# Editing a nanobody against a DUF2187 domain

A methionine sits in one strand of the DUF2187 domain-containing protein from Secundilactobacillus, just ahead of a stretch rich in aromatic residues. This protein was the target for a 112-residue nanobody. Everything said here about binding comes from computed structures and rankings, with nothing measured.

Target: MGEMSEIGAGRLVRCQHAQMRKSFIGRVHRVFGNRLVVEVMNFHFHDRRVVEQNQYKMVVEANDAKAMPIISCQQRKG

Starting nanobody: EVQLVESGGGLVQAGGSLRLSCVASGIDVGTSVLAWYRQPPGNERDWVATILKGSTYYADSVKGRFTVSRDNAKNTLYLQMNSLEPEDTATYYCWDYLNQIWGQGTLVTVSS

Modelled complex:
């Protein structure tokens, strides 16, 4: 199980997945080992077919998801 | 092509109010994860607020004073800033999380 303070249920994550052409935004539904079940919230139109085929849920490796800290993902020093 | 254009900045006295606009093209503001950030002079960009569907999130320093909203018909994100303080002086940017695109920014100067 991952830590709830970093990536837990309800958290927004920016994800990548092998079936998706572009990154997408998901809301974590469940944490399962090193994997997250996410609800797809925002995605590029090129990925619509994949998203619909998966009924707006994807299983993402934790290493392919980055928490969207409301505060900090865009504050990294360049 | 995605573009974000901020406007509405200017000079305002402390205690005053200002509304910023971010007009988007190439994305649908109504379904996008969007944020406001600000960069005070000589400092790094700081997160201000985020909107996702029906949820809004605010930095502690602006909570209760700033409100994010959107007008889907105009494809525009707003930041209503009330009770402005000199420390709110910054260039304000909107940010599209999915495409990782910044606007050009709009300057807000709050005088004491």
């Amino acid at each position: 199980m991952g830590e709830m303070s970093e990536i837990g249920a309800g958290r927004l994550v920016r994800c990548q997945h092998a079936q998706m052409r572009k990154s997408f935004i998901g809301r974590v539904h469940r944490v399962f080992g090193n994997r997250l079940v996410v609800e797809v919230m925002n995605f590029h139109f090129h990925d619509r077919r994949v998203v619909e085929q998966n009924q707006y849920k994807m299983v993402v490796e934790a290493n392919d998801a980055k928490a969207m800290p409301i505060i900090s993902c865009q504050q990294r020093k360049g | 092509e995605v573009q974000l254009v901020e406007s509405g900045g200017g000079l305002v006295q402390a205690g005053g109010s200002l509304r910023l606009s971010c007009v988007a093209s190439g994305i649908d503001v109504g379904t996008s994860v969007l944020a406001w950030y600000r960069q005070p002079p000589g400092n790094e960009r700081d997160w201000v607020a985020t909107i996702l569907k029906g949820s809004t999130y605010y930095a502690d320093s602006v909570k209760g004073r700033f409100t994010v909203s959107r007008d889907n018909a105009k494809n525009t994100l707003y930041l209503q800033m009330n009770s402005l303080e000199p420390e709110d002086t910054a260039t304000y940017y909107c940010w599209d999380y999915l495409n990782q695109i910044w606007g050009q920014g709009t300057l807000v100067t709050v005088s004491s």

Numbering runs sequentially along each chain, without an antibody scheme. A script chose the edits, and each round was compared with the baseline, the best design up to that point.

## Round 1: T50L+K53F

The starting nanobody could not be placed reliably on the target, so T50 and K53, both in its CDR2, had no known partners. Against the baseline, T50L+K53F was predicted to leave a poorer binder. The extra hydrophobic bulk brought no settled pose.

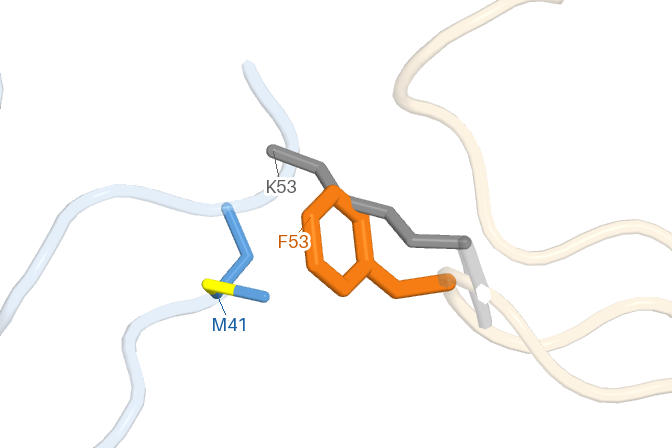
K53F near the target's M41, with the old side chain gray, the new one orange and target residues blue. In every panel, a dashed line is a polar contact in that particular model; only those that persist from model to model count as bonds in the text.

## Round 2: T50Y+Y97G

This pair added a ring to CDR2 and removed one from CDR3, at positions with no assignable contacts. It made the nanobody bind worse in the prediction. Placement remained uncertain, and neither edit could be blamed alone.

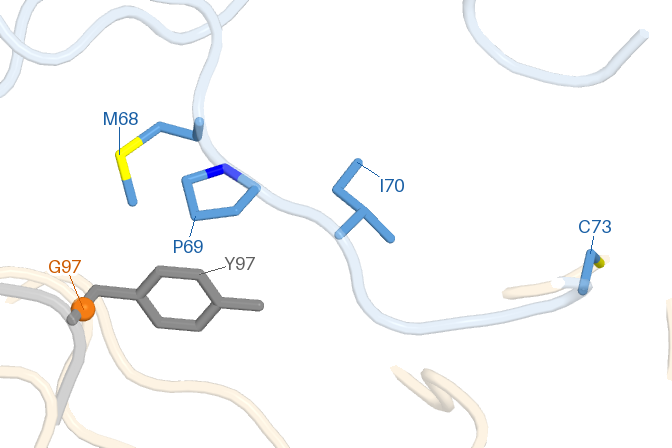
Y97G with the target's M68, P69, I70 and C73.

## Round 3: K53L

Leucine replaced the binder's K53, still without a defined partner, removing its charge. Engineered into the baseline, K53L was predicted to loosen binding. There was no trustworthy interface to explain why.

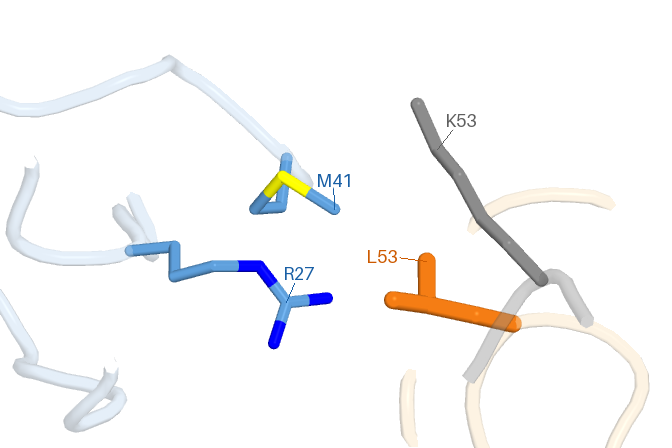
K53L with the target's R27 and M41.

## Round 4: Y97I

The binder's Y97, its contacts likewise unknown, became a branched aliphatic residue. Y97I was predicted to leave a poorer binder than the baseline. The pose stayed unresolved, and the starting sequence stood.

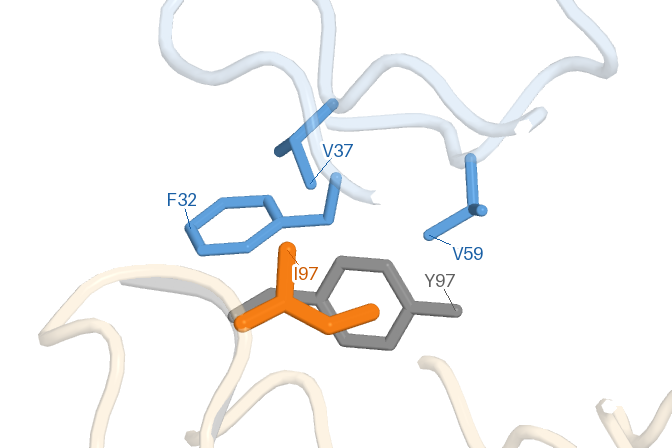
Y97I with the target's F32, V37 and V59, the old binder laid onto the new pose.

## Round 5: L52V

L52, in CDR2, had no established contacts, and valine shortened it by one carbon. The edit made the nanobody bind better in the model and was carried forward. A defined pose emerged, with V52 against the target's L12 and M41. A compact hydrophobic side chain plausibly fitted these nonpolar neighbours more easily than leucine.

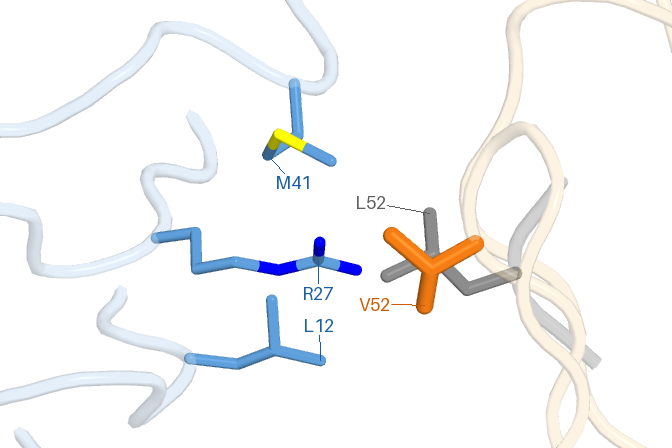
L52V with the target's L12, R27 and M41.

## Round 6: Y57M+Q100E

The binder's Y57 only grazed the target's R27 and I70, while Q100 in CDR3 rested on the target's R14. Engineered into the baseline, Y57M+Q100E was predicted to tighten binding, and both edits were kept.

M57 packed against I70, and E100 added a salt bridge while still resting on R14. Elsewhere, the binder's K53 gained a backbone hydrogen bond to the target's R27, and the binder's T31 lost one to the target's N42. A flexible nonpolar chain suits isoleucine and a carboxylate suits arginine, so either edit could have helped.

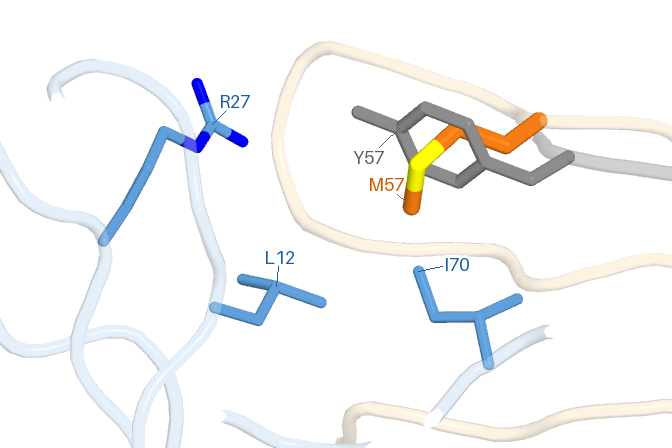
Y57M with the target's L12, R27 and I70.

## Round 7: T31V+S32N+Y97R

In CDR1, T31 brushed the target's M41 and N42, and S32 brushed N42. The binder's Y97 lay on the target's M68 and made a backbone hydrogen bond to its R14. Against the baseline, the three edits were predicted to leave a far poorer binder, with no reliable pose. A positive charge near M68 and R14 may have been unwelcome, though the CDR1 edits could also have contributed.

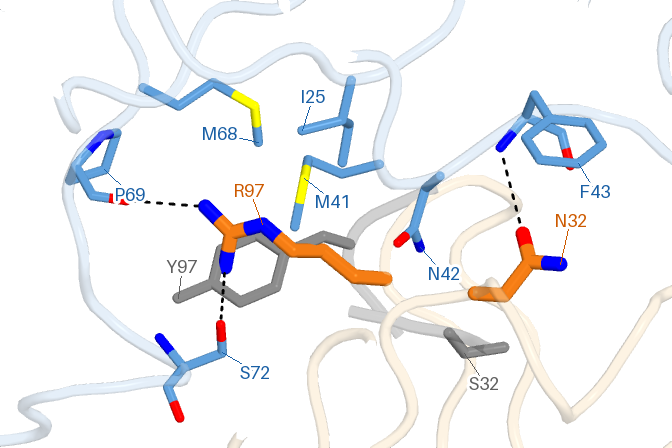
Y97R and S32N with target residues including M41, N42 and M68.

## Round 8: L98G

The binder's L98 nestled against the target's F24, N42, F43 and H44, with a backbone hydrogen bond to R14. Replacing it with glycine made predicted binding much worse, and the model could no longer place the nanobody. Glycine probably left this largely aromatic patch uncovered and made CDR3 more flexible.

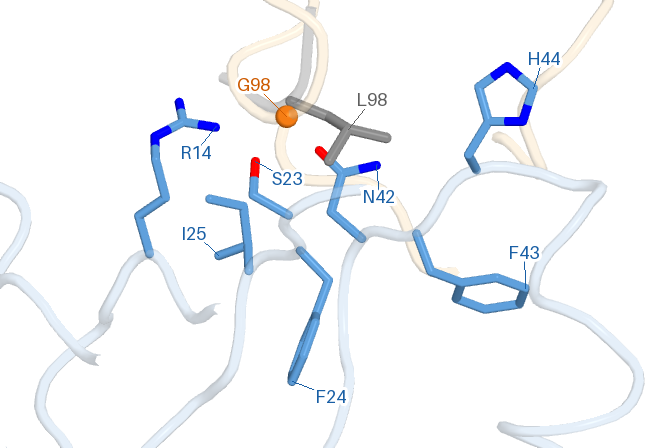
L98G with target residues including R14, F24, N42, F43 and H44.

## Round 9: V33M+K53I

The binder's V33 packed on the target's I25 and N42 and made a backbone hydrogen bond to N42. Its K53 leaned on the target's M41, with a backbone bond to R27. Engineered into the baseline, V33M+K53I was predicted to loosen binding sharply, and the pose became uncertain. Methionine may have been too long for valine's place, but its effect was not isolated.

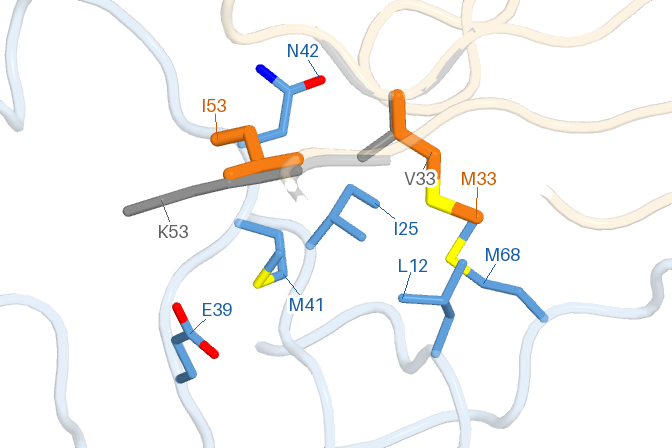
K53I and V33M with target residues including I25, M41 and N42, the variant laid onto the earlier design's pose.

## Round 10: Y97F+L98T

These CDR3 neighbours both made backbone bonds to the target's R14, with Y97 on its M68 and L98 on the patch around its F24 and F43. Against the baseline, the pair was predicted to leave a far poorer binder that lacked a settled position. Small, polar threonine seemed a poor match for the patch, although losing the tyrosine hydroxyl might also have mattered.

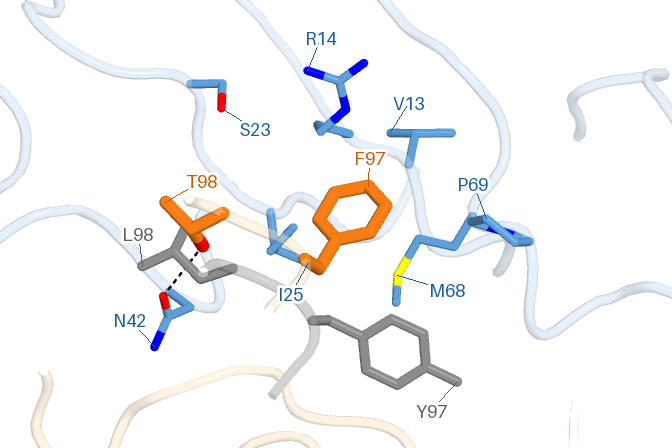
L98T and Y97F with target residues including R14, I25, N42 and M68.

## Round 11: V33A+Y97R+L98F

These edits replaced the binder residues lying on the target's I25, M68 and aromatic patch, respectively. Together they made the nanobody bind much worse in the prediction. No dependable pose survived, and the costs of shrinking one side chain, charging another and enlarging the third could not be separated.

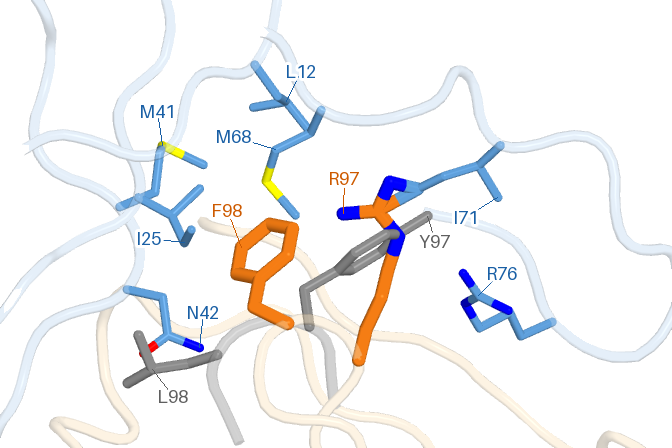
L98F and Y97R with target residues including I25, N42 and M68.

## Round 12: V52T+Y97R

The binder's V52 touched the target's L12 and M41, and Y97 touched its M68. Engineered into the baseline, V52T+Y97R was predicted to weaken binding greatly, leaving the docking uncertain. Both edits brought polar groups to nonpolar contacts, a plausible cost. Y97R had now appeared in three heavy losses, but never alone.

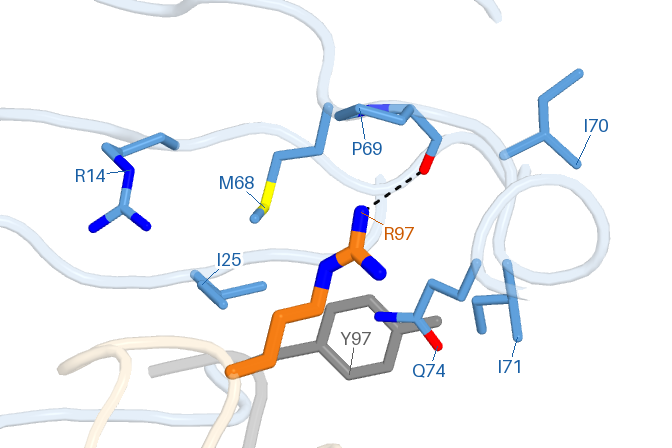
Y97R with target residues including R14, M68 and I71.

## Round 13: L98V

Valine shortened the leucine that covered the target's F24, N42, F43 and H44. Against the baseline, L98V was predicted to leave a far poorer binder, again without a credible pose. Together with L98G, this suggested that the patch needed leucine's reach and shape as well as its hydrophobicity.

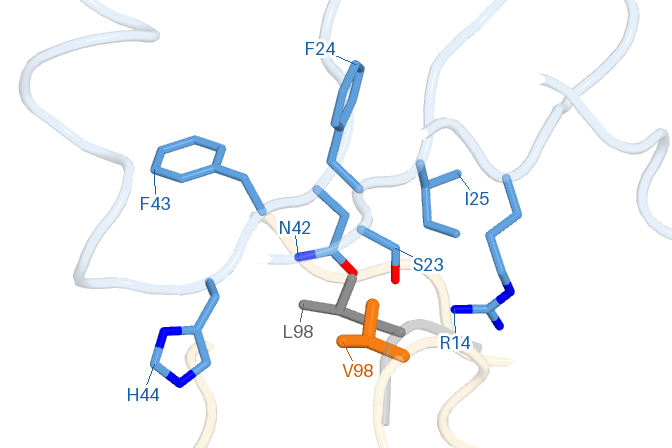
L98V with target residues including F24, N42, F43 and H44, the variant laid onto the earlier design's pose.

## Round 14: T50A

The binder's T50 made only glancing contact with the target's L12 and I70. T50A made it bind worse in the model and was dropped.

A50 had no steady partner, and the pose shifted. The binder's T31 regained its backbone bond to the target's N42, but V33 lost its packing on the target's I25, and K53 its backbone bond to the target's R27. Threonine may have helped seat the nanobody despite touching so little.

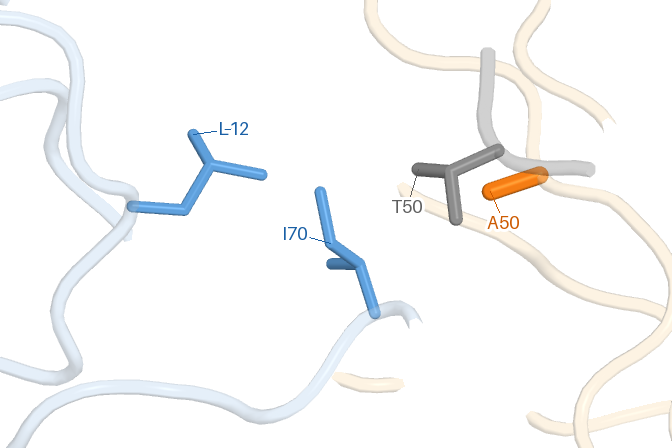
T50A with the target's L12 and I70.

## Round 15: D28Y+K53G+N99H

D28 in CDR1 and N99 in CDR3 had no lasting target contacts, while K53 packed on the target's M41 and made a backbone bond to its R27. Engineered into the baseline, the trio was predicted to tighten binding and was carried forward.

The pose shifted, with Y28 against the target's F43, F45 and R48. G53 only skimmed R27 and M41, and H99 skimmed the target's H44. The binder's T31 gained a hydrogen bond to the M41 backbone and packing on the target's Y56, while V33 exchanged the target's I25 for L12. The binder's W47 left the target's I70, and E100 stopped packing on R14 but kept the salt bridge.

Tyrosine suits phenylalanine rings and an arginine, making Y28 an attractive explanation. Glycine might equally have allowed the shift, and no variant separated the three edits.

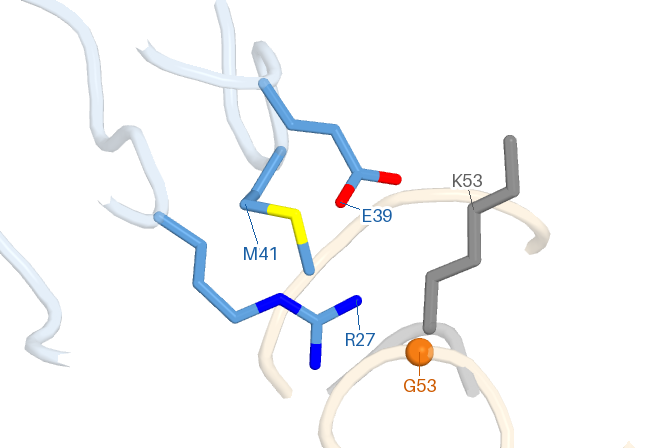
K53G with the target's R27, E39 and M41.

## Round 16: L98P+H99Y

The binder's L98 now packed on the target's F24, I25, N42 and F43, retaining its backbone bond to R14, while H99 lightly touched the target's H44. Against the baseline, L98P+H99Y was predicted to leave a far poorer binder, with no secure placement. Proline lacks leucine's reach and an amide hydrogen, so it could have disturbed both packing and backbone bonding. The tyrosine's share was unknown.

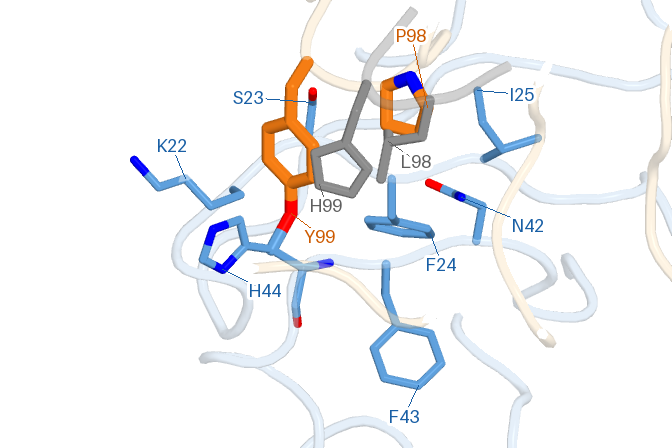
L98P and H99Y with target residues including F24, I25, N42, F43 and H44.

## Round 17: Y97Q

The binder's Y97 lay against the target's M68 and I71, with its backbone bond to R14. Y97Q made predicted binding much worse and was not kept. Q97 preserved that bond and the M68 contact, and touched the target's I25, but lost I71. A slim polar side chain probably covered this hydrophobic surface less well than the ring.

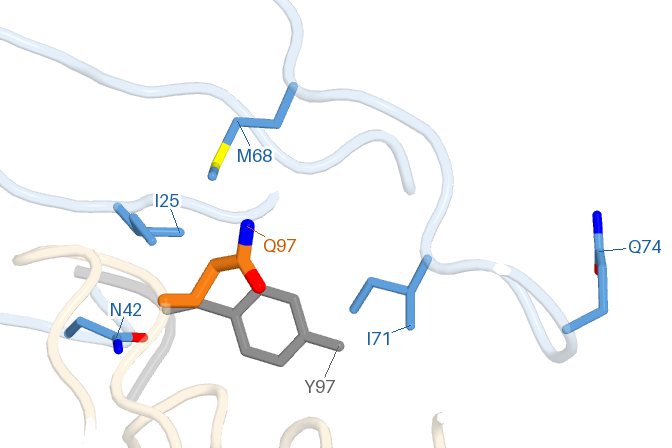
Y97Q with target residues including I25, M68 and I71.

## What the target wants

The best design came from round 15 and carried D28Y+L52V+K53G+Y57M+N99H+Q100E. It was predicted to bind far better than the start, with moderate confidence in the modelled interface.

Final nanobody: EVQLVESGGGLVQAGGSLRLSCVASGIYVGTSVLAWYRQPPGNERDWVATIVGGSTMYADSVKGRFTVSRDNAKNTLYLQMNSLEPEDTATYYCWDYLHEIWGQGTLVTVSS

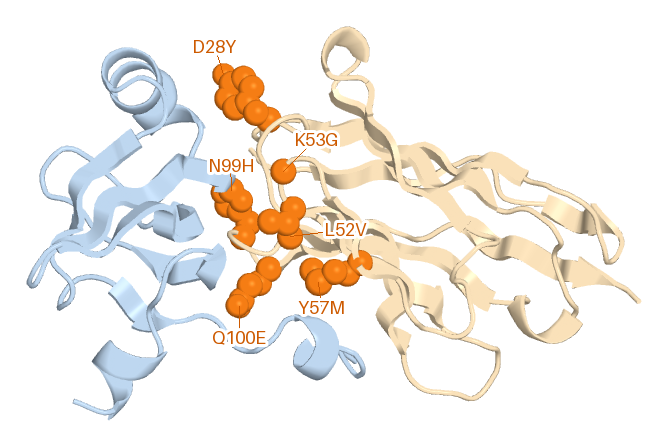
The whole final complex, with the target pale blue, the binder pale orange and side chains that differ from the start as orange spheres.

The predictions favored hydrophobic side chains of particular shapes, with the clearest single-edit evidence at three binder positions. Position 98 wanted leucine against the target's F24, I25, N42 and F43. Position 97 wanted tyrosine over the target's M68 and I71, and position 52 a compact valine on its L12.

Around these, the favored design set Y28 on the target's F43, F45 and R48, V33 on its L12 and M41, and T50 and M57 on its I71. Of these, only T50 was edited alone. Acidic side chains met target arginines, with E100 at R14 and the framework's E44 at R76, while framework Y37 packed on the target's Q75. The binder's T31 and D96 hydrogen-bonded to the target's M41 backbone and N42, respectively. Backbone bonds tied binder positions 97 and 98 to R14, and position 33 to N42.

The predictions argued against shortening L98, trimming T50 to alanine, or replacing Y97 with isoleucine or glutamine. More tentatively, they disfavored arginine at 97 and large hydrophobic residues at 53, where the best design carried glycine.